Interviewer: The target is a type II toxin-antitoxin system PemK/MazF family toxin from Paracoccus.

Target sequence: MTRGDLVAVALQGDHGKPRPALIIQADQFPGTATVTVLLVTSTLVDAPLLRLTVEPSPENGLRKPSQIMIDKPMTVRIDKIGAAFGRLDDAALVSVNRSLALFLGLAG

Starting antibody Fv: VH: EVQLVESGGGLVQPGGSLRLSCAASGFTFSDYQMVWVRQAPGKGLEWVAFIFPRGGVTYYADTMKGRFTISRDNSKNTLYLQMNSLRAEDTAVYYCTREDSTTSSLDVWGQGTLVTVSS VL: DIQMTQSPSSLSASVGDRVTITCSASSSVTYIYWYQQKPGKSPKPWIYRAKNLHSGVPSRFSGSGSGTDFTLTISSLQPEDFATYYCQHLGDFTSTFGQGTKVEIK

Modelled complex:
């Protein structure tokens, strides 16, 4: 499990229903009890600074046009994270990195 | 020509087991999500199980409740469905189908293989 | 769990009629898919992402809807349209079909 992997996560309040999430925790921090992710949603909105839209592909394994939620980083217990079902392509991951830096005030 | 061919169906008694196979040809099997769908005689389509190209990640309809296992061997271009603890209501034609990587439509279907669960 | 309910379960109509069948989801969904199945045959993809026709599907077919309510419409029914039509919801990791609508030609 590495940064850029897409995984299923089980969150409280969704009746344990899995949803996709992007691993954003740096690879230098393995073995933690929780892992930092961005949630992924198929409810699309026009908010290009807070949502990165990703189309389904063989590499990412997504089944629907989806958005990575830049403004919703979460920590999830490792026992609530499934195996990686896909991986975000490098160009999209660069865009995620740039948007996160901007959102978190690290670009300035 | 893109093809999916199911095999392994037959008559089995309640409580028994059966393994279905689906041979894929004409496309890069390891790039595609694969699905089993079944149809009881005279009834509608029922989604059964789904497997990602990375064969360790699988999902099932709630009604299967741990009795069925979907798997794949990408080196043999083959999809499998292991069915255990079979019941009369599992009697159906079982279809192997491919989920298109762009539209996610079930765009290629096999001819189906009949499983009959009867005493 | 998203449940998909099709209406009607069956219908009979004359050649040339406008036919509409519906698919209702138990909660809001982004896209649904339609499949056509003729007796004794495997299903065929028909409409993807609610409104886009698959290759080879005649232009008399159309799909529409959003949220919880979706329709498949045949503007002028033809004898070759005798089939059962299924809608499908695609979840993040699972999927659900409607129960089907059988279209019979008088």
């Amino acid at each position: 499990m590495t940064r850029g992997d897409l995984v299923a996560v089980a969150l409280q309040g969704d009746h344990g229903k899995p949803r996709p999430a992007l691993i954003i925790q740096a690879d230098q921090f393995p073995g933690t009890a929780t892992v930092t992710v961005l949630l992924v949603t198929s409810t699309l909105v026009d908010a290009p600074l807070l949502r990165l839209t990703v189309e389904p592909s063989p590499e990412n394994g997504l089944r629907k046009p989806s958005q990575i939620m830049i403004d919703k980083p979460m920590t999830v217990r490792i026992d609530k994270i499934g195996a990686a079902f896909g991986r975000l392509d490098d160009a999209a991951l660069v865009s995620v990195n740039r948007s996160l830096a901007l959102f978190l005030g690290l670009a300035g | 020509e893109v093809q999916l061919v199911e095999s392994g169906g037959g008559l089995v008694q309640p409580g028994g087991s059966l393994r279905l196979s689906c041979a894929a040809s004409g496309f890069t099997f390891s790039d595609y999500q694969m699905v089993w769908v079944r149809q009881a005689p005279g009834k509608g389509l029922e989604w059964v199980a789904f497997i990602f190209p990375r064969g360790g990640v699988t999902y099932y309809a709630d009604t299967m409740k741990g009795r069925f296992t979907i798997s794949r061997d990408n080196s043999k271009n083959t999809l499998y469905l292991q069915m255990n603890s079979l019941r009369a209501e599992d009697t159906a034609v079982y279809y192997c189908t491919r989920e298109d990587s762009t539209t996610s439509s079930l765009d290629v279907w096999g001819q189906g293989t009949l499983v009959t669960v009867s005493s | 769990d998203i449940q998909m309910t099709q209406s009607p379960s069956s219908l009979s109509a004359s050649v040339g009629d406008r036919v509409t069948i519906t698919c209702s989801a138990s909660s809001s969904v982004t896209y649904i898919y339609w499949y056509q199945q003729k007796p004794g045959k495997s299903p065929k993809p028909w409409i993807y992402r609610a409104k886009n026709l698959h290759s080879g599907v005649p232009s008399r077919f159309s799909g529409s809807g959003s949220g919880t309510d979706f329709t498949l419409t045949i503007s002028s029914l033809q004898p070759e349209d005798f089939a059962t039509y299924y809608c499908q919801h695609l979840g993040d990791f699972t999927s659900t079909f409607g129960q089907g609508t059988k279209v019979e030609i008088k």

Designer: All structures and binding outcomes here are computed predictions, not laboratory measurements.

Interviewer: The first trial pairs H:E99D with L:L90Q, numbering sequentially along the binder's heavy (H:) and light (L:) chains. What happens?

Designer: H:Glu99 forms a salt bridge with target Arg63, while L:Leu90 rests against that arginine and makes a backbone hydrogen bond to target Lys64. The pair is less likely to bind, by the model, so the starting design remains the template, our running best. The bridge and backbone bond survive, and L:Gln90 hydrogen-bonds to Arg63, but L:Asp92 loses its salt bridge to Lys64. A shorter acid or the loss of nonpolar packing may be responsible.

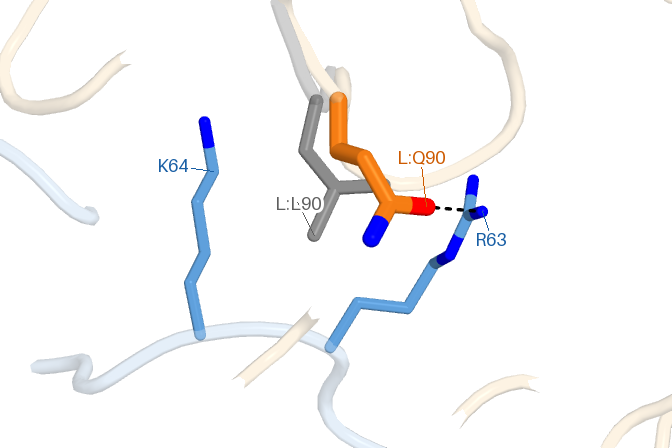
L:L90Q beside target Arg63 and Lys64, with the old side chain gray, the new one orange and target residues blue. These views use one predicted model apiece and draw its polar contacts as dashes; a bond that most other predictions lack is treated as absent in the text.

Interviewer: What about H:D31E?

Designer: H:Asp31 lies against target Pro58. Predicted binding is essentially unchanged, and the template stays. Glutamate only grazes the proline, so its extra length apparently offers little.

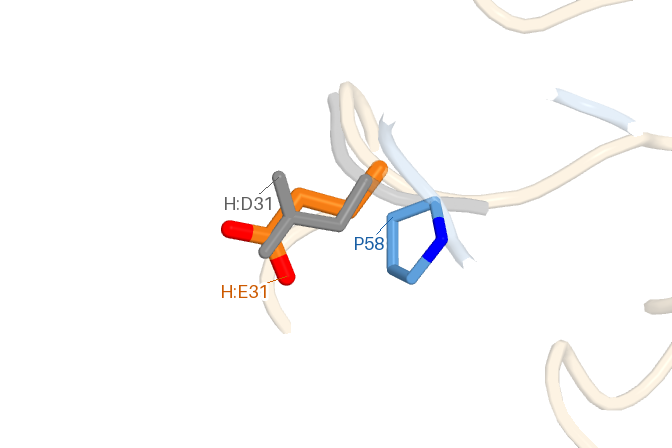
H:D31E beside target Pro58.

Interviewer: And H:S104D together with L:Y31W?

Designer: H:Ser104 touches target Arg63 and hydrogen-bonds to its backbone; L:Tyr31 contacts target Pro65. The model rates this design more likely to bind, and it becomes the template. H:Asp104 now meets target Lys64, while L:Trp31 spans target Leu44 and Pro65. An acid near lysine and a broader ring over nonpolar residues could each help. L:Arg49 also gains a salt bridge to target Glu55, though that appears in the unfavorable first trial too.

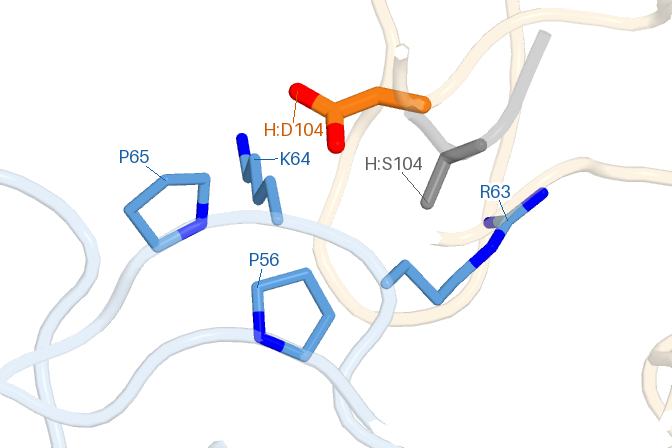
H:S104D with target Pro56, Arg63, Lys64 and Pro65.

Interviewer: How do H:Q33N and H:R54K fare?

Designer: H:Gln33 hydrogen-bonds to the backbone of target Gly61, and H:Arg54 leans on target Gly86. Binding becomes far less likely in the model, so neither substitution is kept. Both new side chains lack steady target contact. Their shorter reach may matter despite the similar chemistry, but this trial cannot separate their effects.

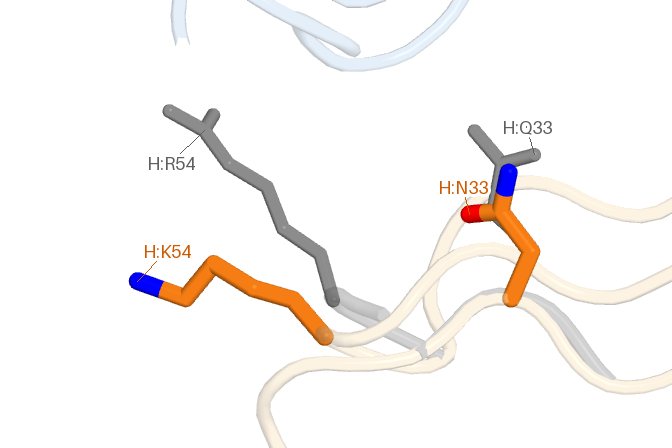
H:R54K and H:Q33N, with the old binder laid onto the new pose.

Interviewer: What does L:T30G do?

Designer: L:Thr30, in the first light-chain loop, hydrogen-bonds to the backbone of target Ser42. The variant is far less likely to bind, by the model, and threonine stays. Glycine holds no steady contact, and H:Arg54 slips off target Gly86. Removing the side chain probably costs an anchor and loosens the loop.

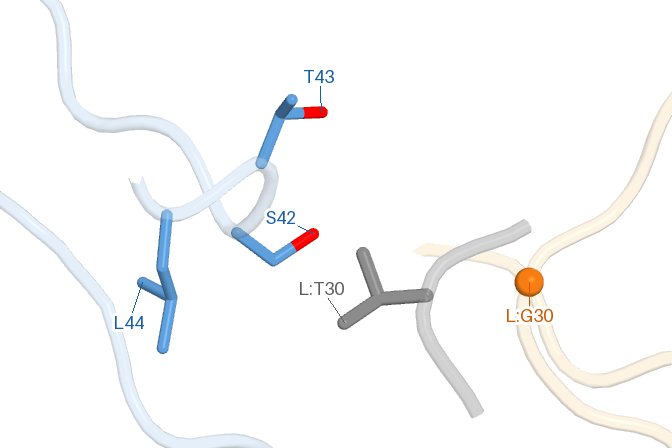
L:T30G near target Ser42, Thr43 and Leu44.

Interviewer: And H:F52P, in the second heavy-chain loop?

Designer: H:Phe52 sits against target Gly61 and Phe85. With proline, the model finds binding less likely, so the template is retained. Proline only brushes Phe85, although H:Gln33 gains a hydrogen bond to the backbone of target Leu62. The lost aromatic surface is a plausible cause, as is proline's restriction of the backbone.

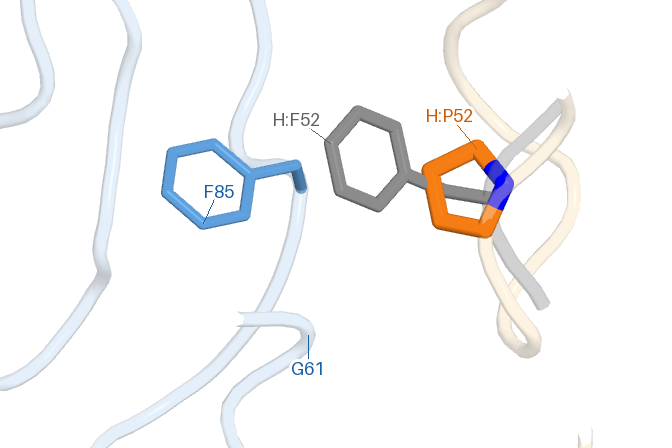
H:F52P with target Gly61 and Phe85.

Interviewer: Further along that loop, what comes of H:Y59K?

Designer: H:Tyr59 makes only glancing contact with target Ala8 and Pro18. The lysine variant is predicted to be far less likely to bind and is dropped. The binder adopts a different pose, with lysine just reaching target Gly16. Tyrosine's faint contacts do not explain so large an effect; perhaps it supports the binder's own shape.

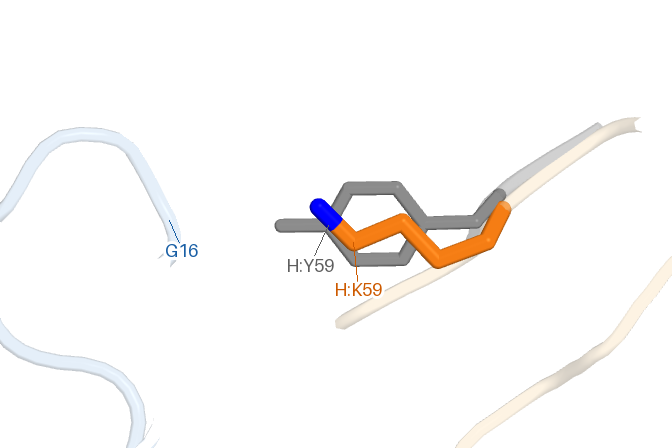
H:Y59K near target Gly16, with the old binder superimposed on the new pose.

Interviewer: What if H:R54K comes with H:S101G?

Designer: H:Arg54 contacts target Gly86, and H:Ser101 contacts target Pro56. The model sees about the same likelihood of binding, leaving the template as it is. Lysine has no steady partner, and glycine hardly meets Pro56. Both original contacts seem dispensable, which points toward H:Q33N, alone or in combination, as the problem in the earlier pair.

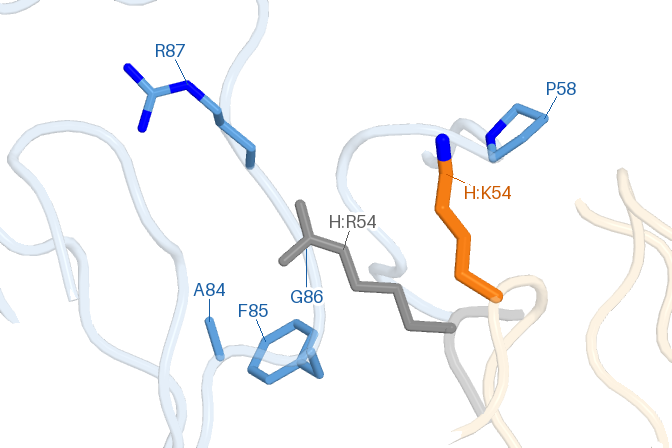
H:R54K with target Pro58, Ala84, Phe85, Gly86 and Arg87.

Interviewer: And H:S101G with L:F93H?

Designer: While H:Ser101 touches target Pro56, L:Phe93 nestles among target Ala8, Pro18, Arg19, Pro20 and Phe85. This pair is far less likely to bind, by the model, and is set aside. The pose changes, leaving histidine skimming target Gly16 and Lys17, and glycine skimming target Ala83 through Phe85. Since H:S101G is tolerated in the previous trial, suspicion falls on the smaller, more polar histidine, which may suit that largely nonpolar patch poorly.

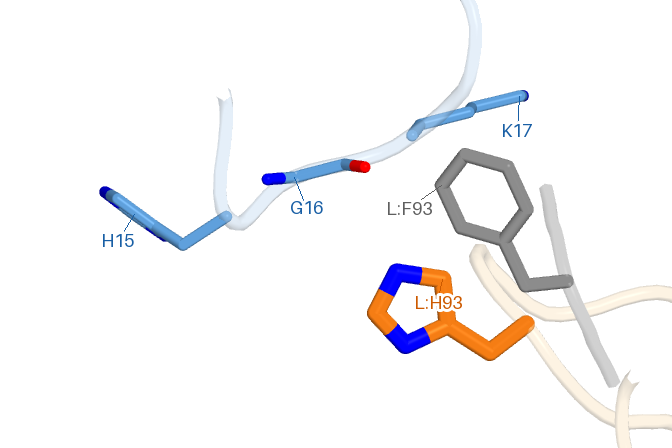
L:F93H near target His15, Gly16 and Lys17, with the old binder laid onto the new pose.

Interviewer: What follows from H:F50Y plus L:T94S?

Designer: Both positions engage target Arg63, H:Phe50 by packing and L:Thr94 through a backbone hydrogen bond. Modelled binding is far less likely, so the template stands. The new residues preserve those interactions, but H:Phe52, H:Arg54 and L:Trp31 lose contact with target Gly61, Gly86 and Leu44, respectively. An added hydroxyl or a missing methyl here may shift the fit across the interface.

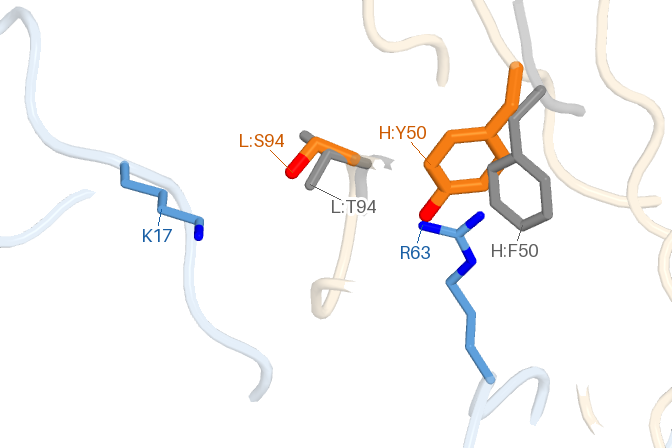
H:F50Y and L:T94S with target Lys17 and Arg63.

Interviewer: How about L:G91T?

Designer: L:Gly91, in the third light-chain loop, makes a backbone hydrogen bond to target Arg63. Threonine leaves the design far less likely to bind in the model and is not adopted. No reliable pose emerges, so its contacts cannot be read. The loop may need glycine's small size or unusual backbone freedom.

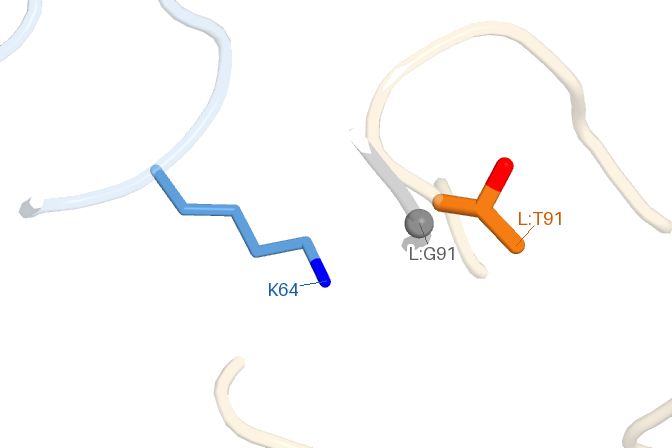
L:G91T near target Lys64.

Interviewer: And L:L90E combined with L:G91W?

Designer: L:Leu90 and L:Gly91 make backbone hydrogen bonds to target Lys64 and Arg63, respectively, with leucine also touching the arginine. By the model, this variant is far less likely to bind, and both original residues stay. Its placement is again uncertain. Crowding at position 91 would fit the threonine result, though the new charge at 90 could contribute.

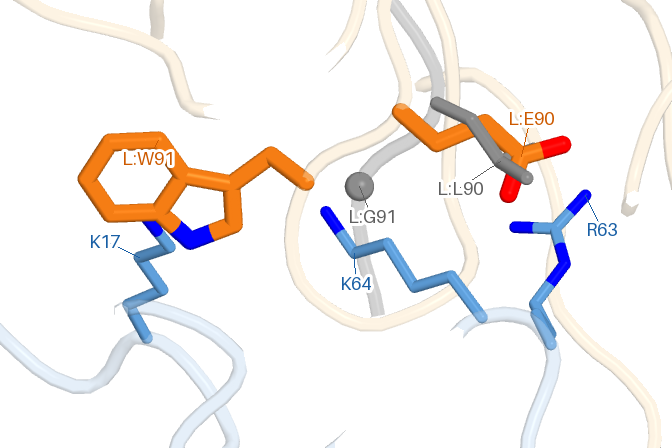
L:L90E and L:G91W laid onto the earlier design's pose, with target Lys17, Arg63 and Lys64.

Interviewer: What happens with H:S101Y?

Designer: H:Ser101, in the third heavy-chain loop, rests on target Pro56. Tyrosine makes the design more likely to bind, by the model, and joins the template. It extends along target Pro56, Ser57 and Pro58. Aromatic rings often pack well against prolines, which probably explains the gain.

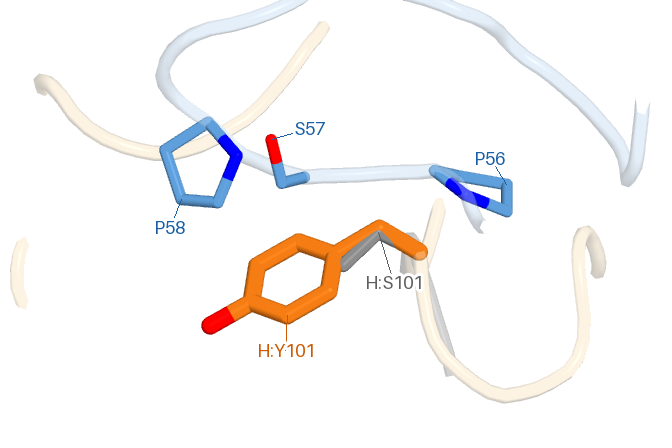
H:S101Y beside target Pro56, Ser57 and Pro58.

Interviewer: How does H:Q33I with H:G55S compare?

Designer: H:Gln33 hydrogen-bonds to the backbone of target Gly61, whereas H:Gly55 has no steady contact. The prediction is that binding is more likely, so both substitutions enter the template. Isoleucine settles against target Arg63, and serine touches target Phe85 and hydrogen-bonds to its backbone. H:Arg54 also trades target Gly86 for a salt bridge with target Glu59. Any of these could contribute, and neither substitution can take sole credit.

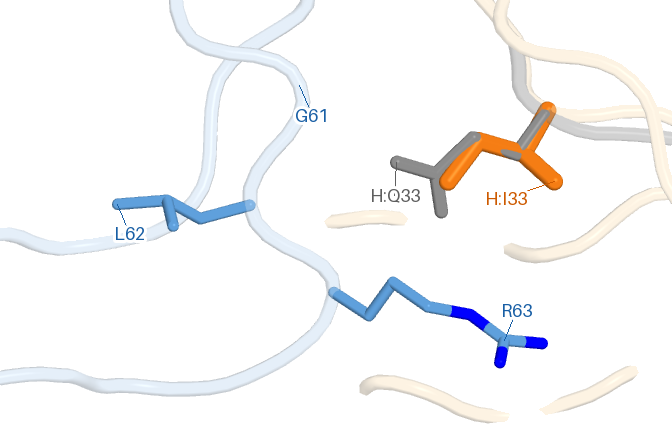
H:Q33I with target Gly61, Leu62 and Arg63.

Interviewer: What about H:I33G and H:Y101L?

Designer: H:Ile33 contacts target Arg63, and H:Tyr101 covers target Pro56 through Pro58. The variant is about as likely to bind in the model, so the template holds. Leucine covers the same stretch, while glycine has no steady contact. Arg63 loses backbone hydrogen bonds from L:Gly91 and L:Thr94, but gains one from L:Phe93 and packing from H:Phe52. That rearrangement may offset the losses.

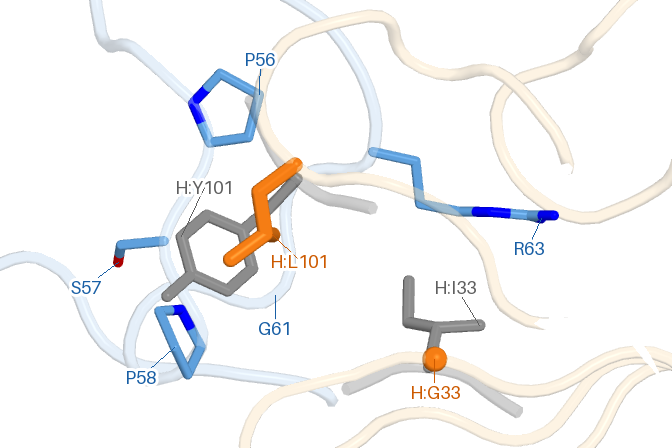
H:Y101L and H:I33G with target Pro56, Ser57, Pro58, Gly61 and Arg63.

Interviewer: And L:F93T alongside L:T94S?

Designer: L:Phe93 occupies the patch formed by target Ala8, Pro18, Arg19, Pro20 and Phe85, and L:Thr94 makes a backbone hydrogen bond to target Arg63. The model judges binding far less likely, and the pair is discarded. L:Thr93 reaches only Pro18, and H:Ile33 leaves Arg63, although L:Ser94 keeps the backbone bond. Losing the ring is a likely cause, but L:T94S also appears in an earlier large decline and cannot be cleared.

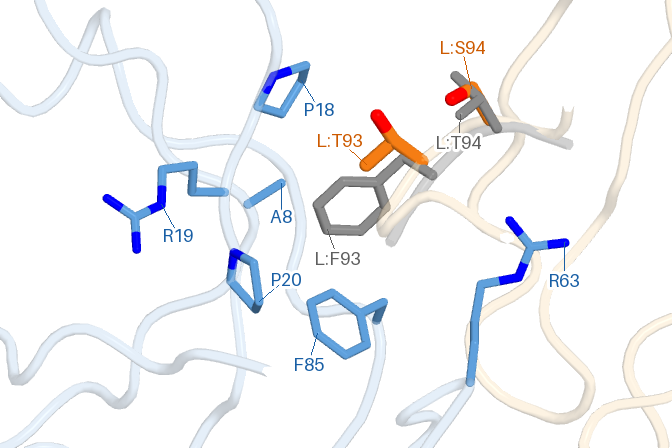
L:F93T and L:T94S with target Ala8, Pro18, Arg19, Pro20, Arg63 and Phe85.

Interviewer: Which design comes out best overall?

Designer: The one carrying H:Q33I, H:G55S, H:S101Y, H:S104D and L:Y31W. By the model, it is far more likely to bind than the start, and its interface is confidently predicted.

Its sequence: VH: EVQLVESGGGLVQPGGSLRLSCAASGFTFSDYIMVWVRQAPGKGLEWVAFIFPRSGVTYYADTMKGRFTISRDNSKNTLYLQMNSLRAEDTAVYYCTREDYTTDSLDVWGQGTLVTVSS VL: DIQMTQSPSSLSASVGDRVTITCSASSSVTWIYWYQQKPGKSPKPWIYRAKNLHSGVPSRFSGSGSGTDFTLTISSLQPEDFATYYCQHLGDFTSTFGQGTKVEIK

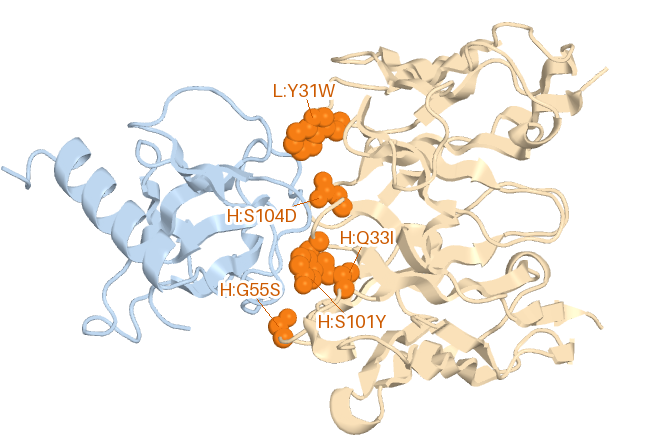
The whole final complex, with the target pale blue, the binder pale orange and side chains that differ from the start as orange spheres.

Interviewer: What does this target want from a binder?

Designer: The predictions favor a close fit around target Arg63, with a salt bridge from H:Glu99, nonpolar packing from H:Phe50, H:Ile33 and L:Leu90, and backbone hydrogen bonds from the third light-chain loop. Around that center, they favor broad hydrophobic side chains: L:Phe93 and H:Phe52 near target Phe85, L:Trp31 over target Leu44 and Pro65, and H:Tyr101, or possibly leucine, along target Pro56 through Pro58.

Favored polar partners are L:Thr30 for target Ser42, H:Ser55 for the backbone of target Phe85, and H:Asp104 for target Lys64. Of the adopted substitutions, only H:S101Y has support on its own; the others arrive in pairs.

The predictions argue against enlarging L:Gly91, stripping the side chain from L:Thr30, or giving up the rings of H:Phe52, H:Tyr59 and probably L:Phe93. Even conservative substitutions around target Arg63 call for caution.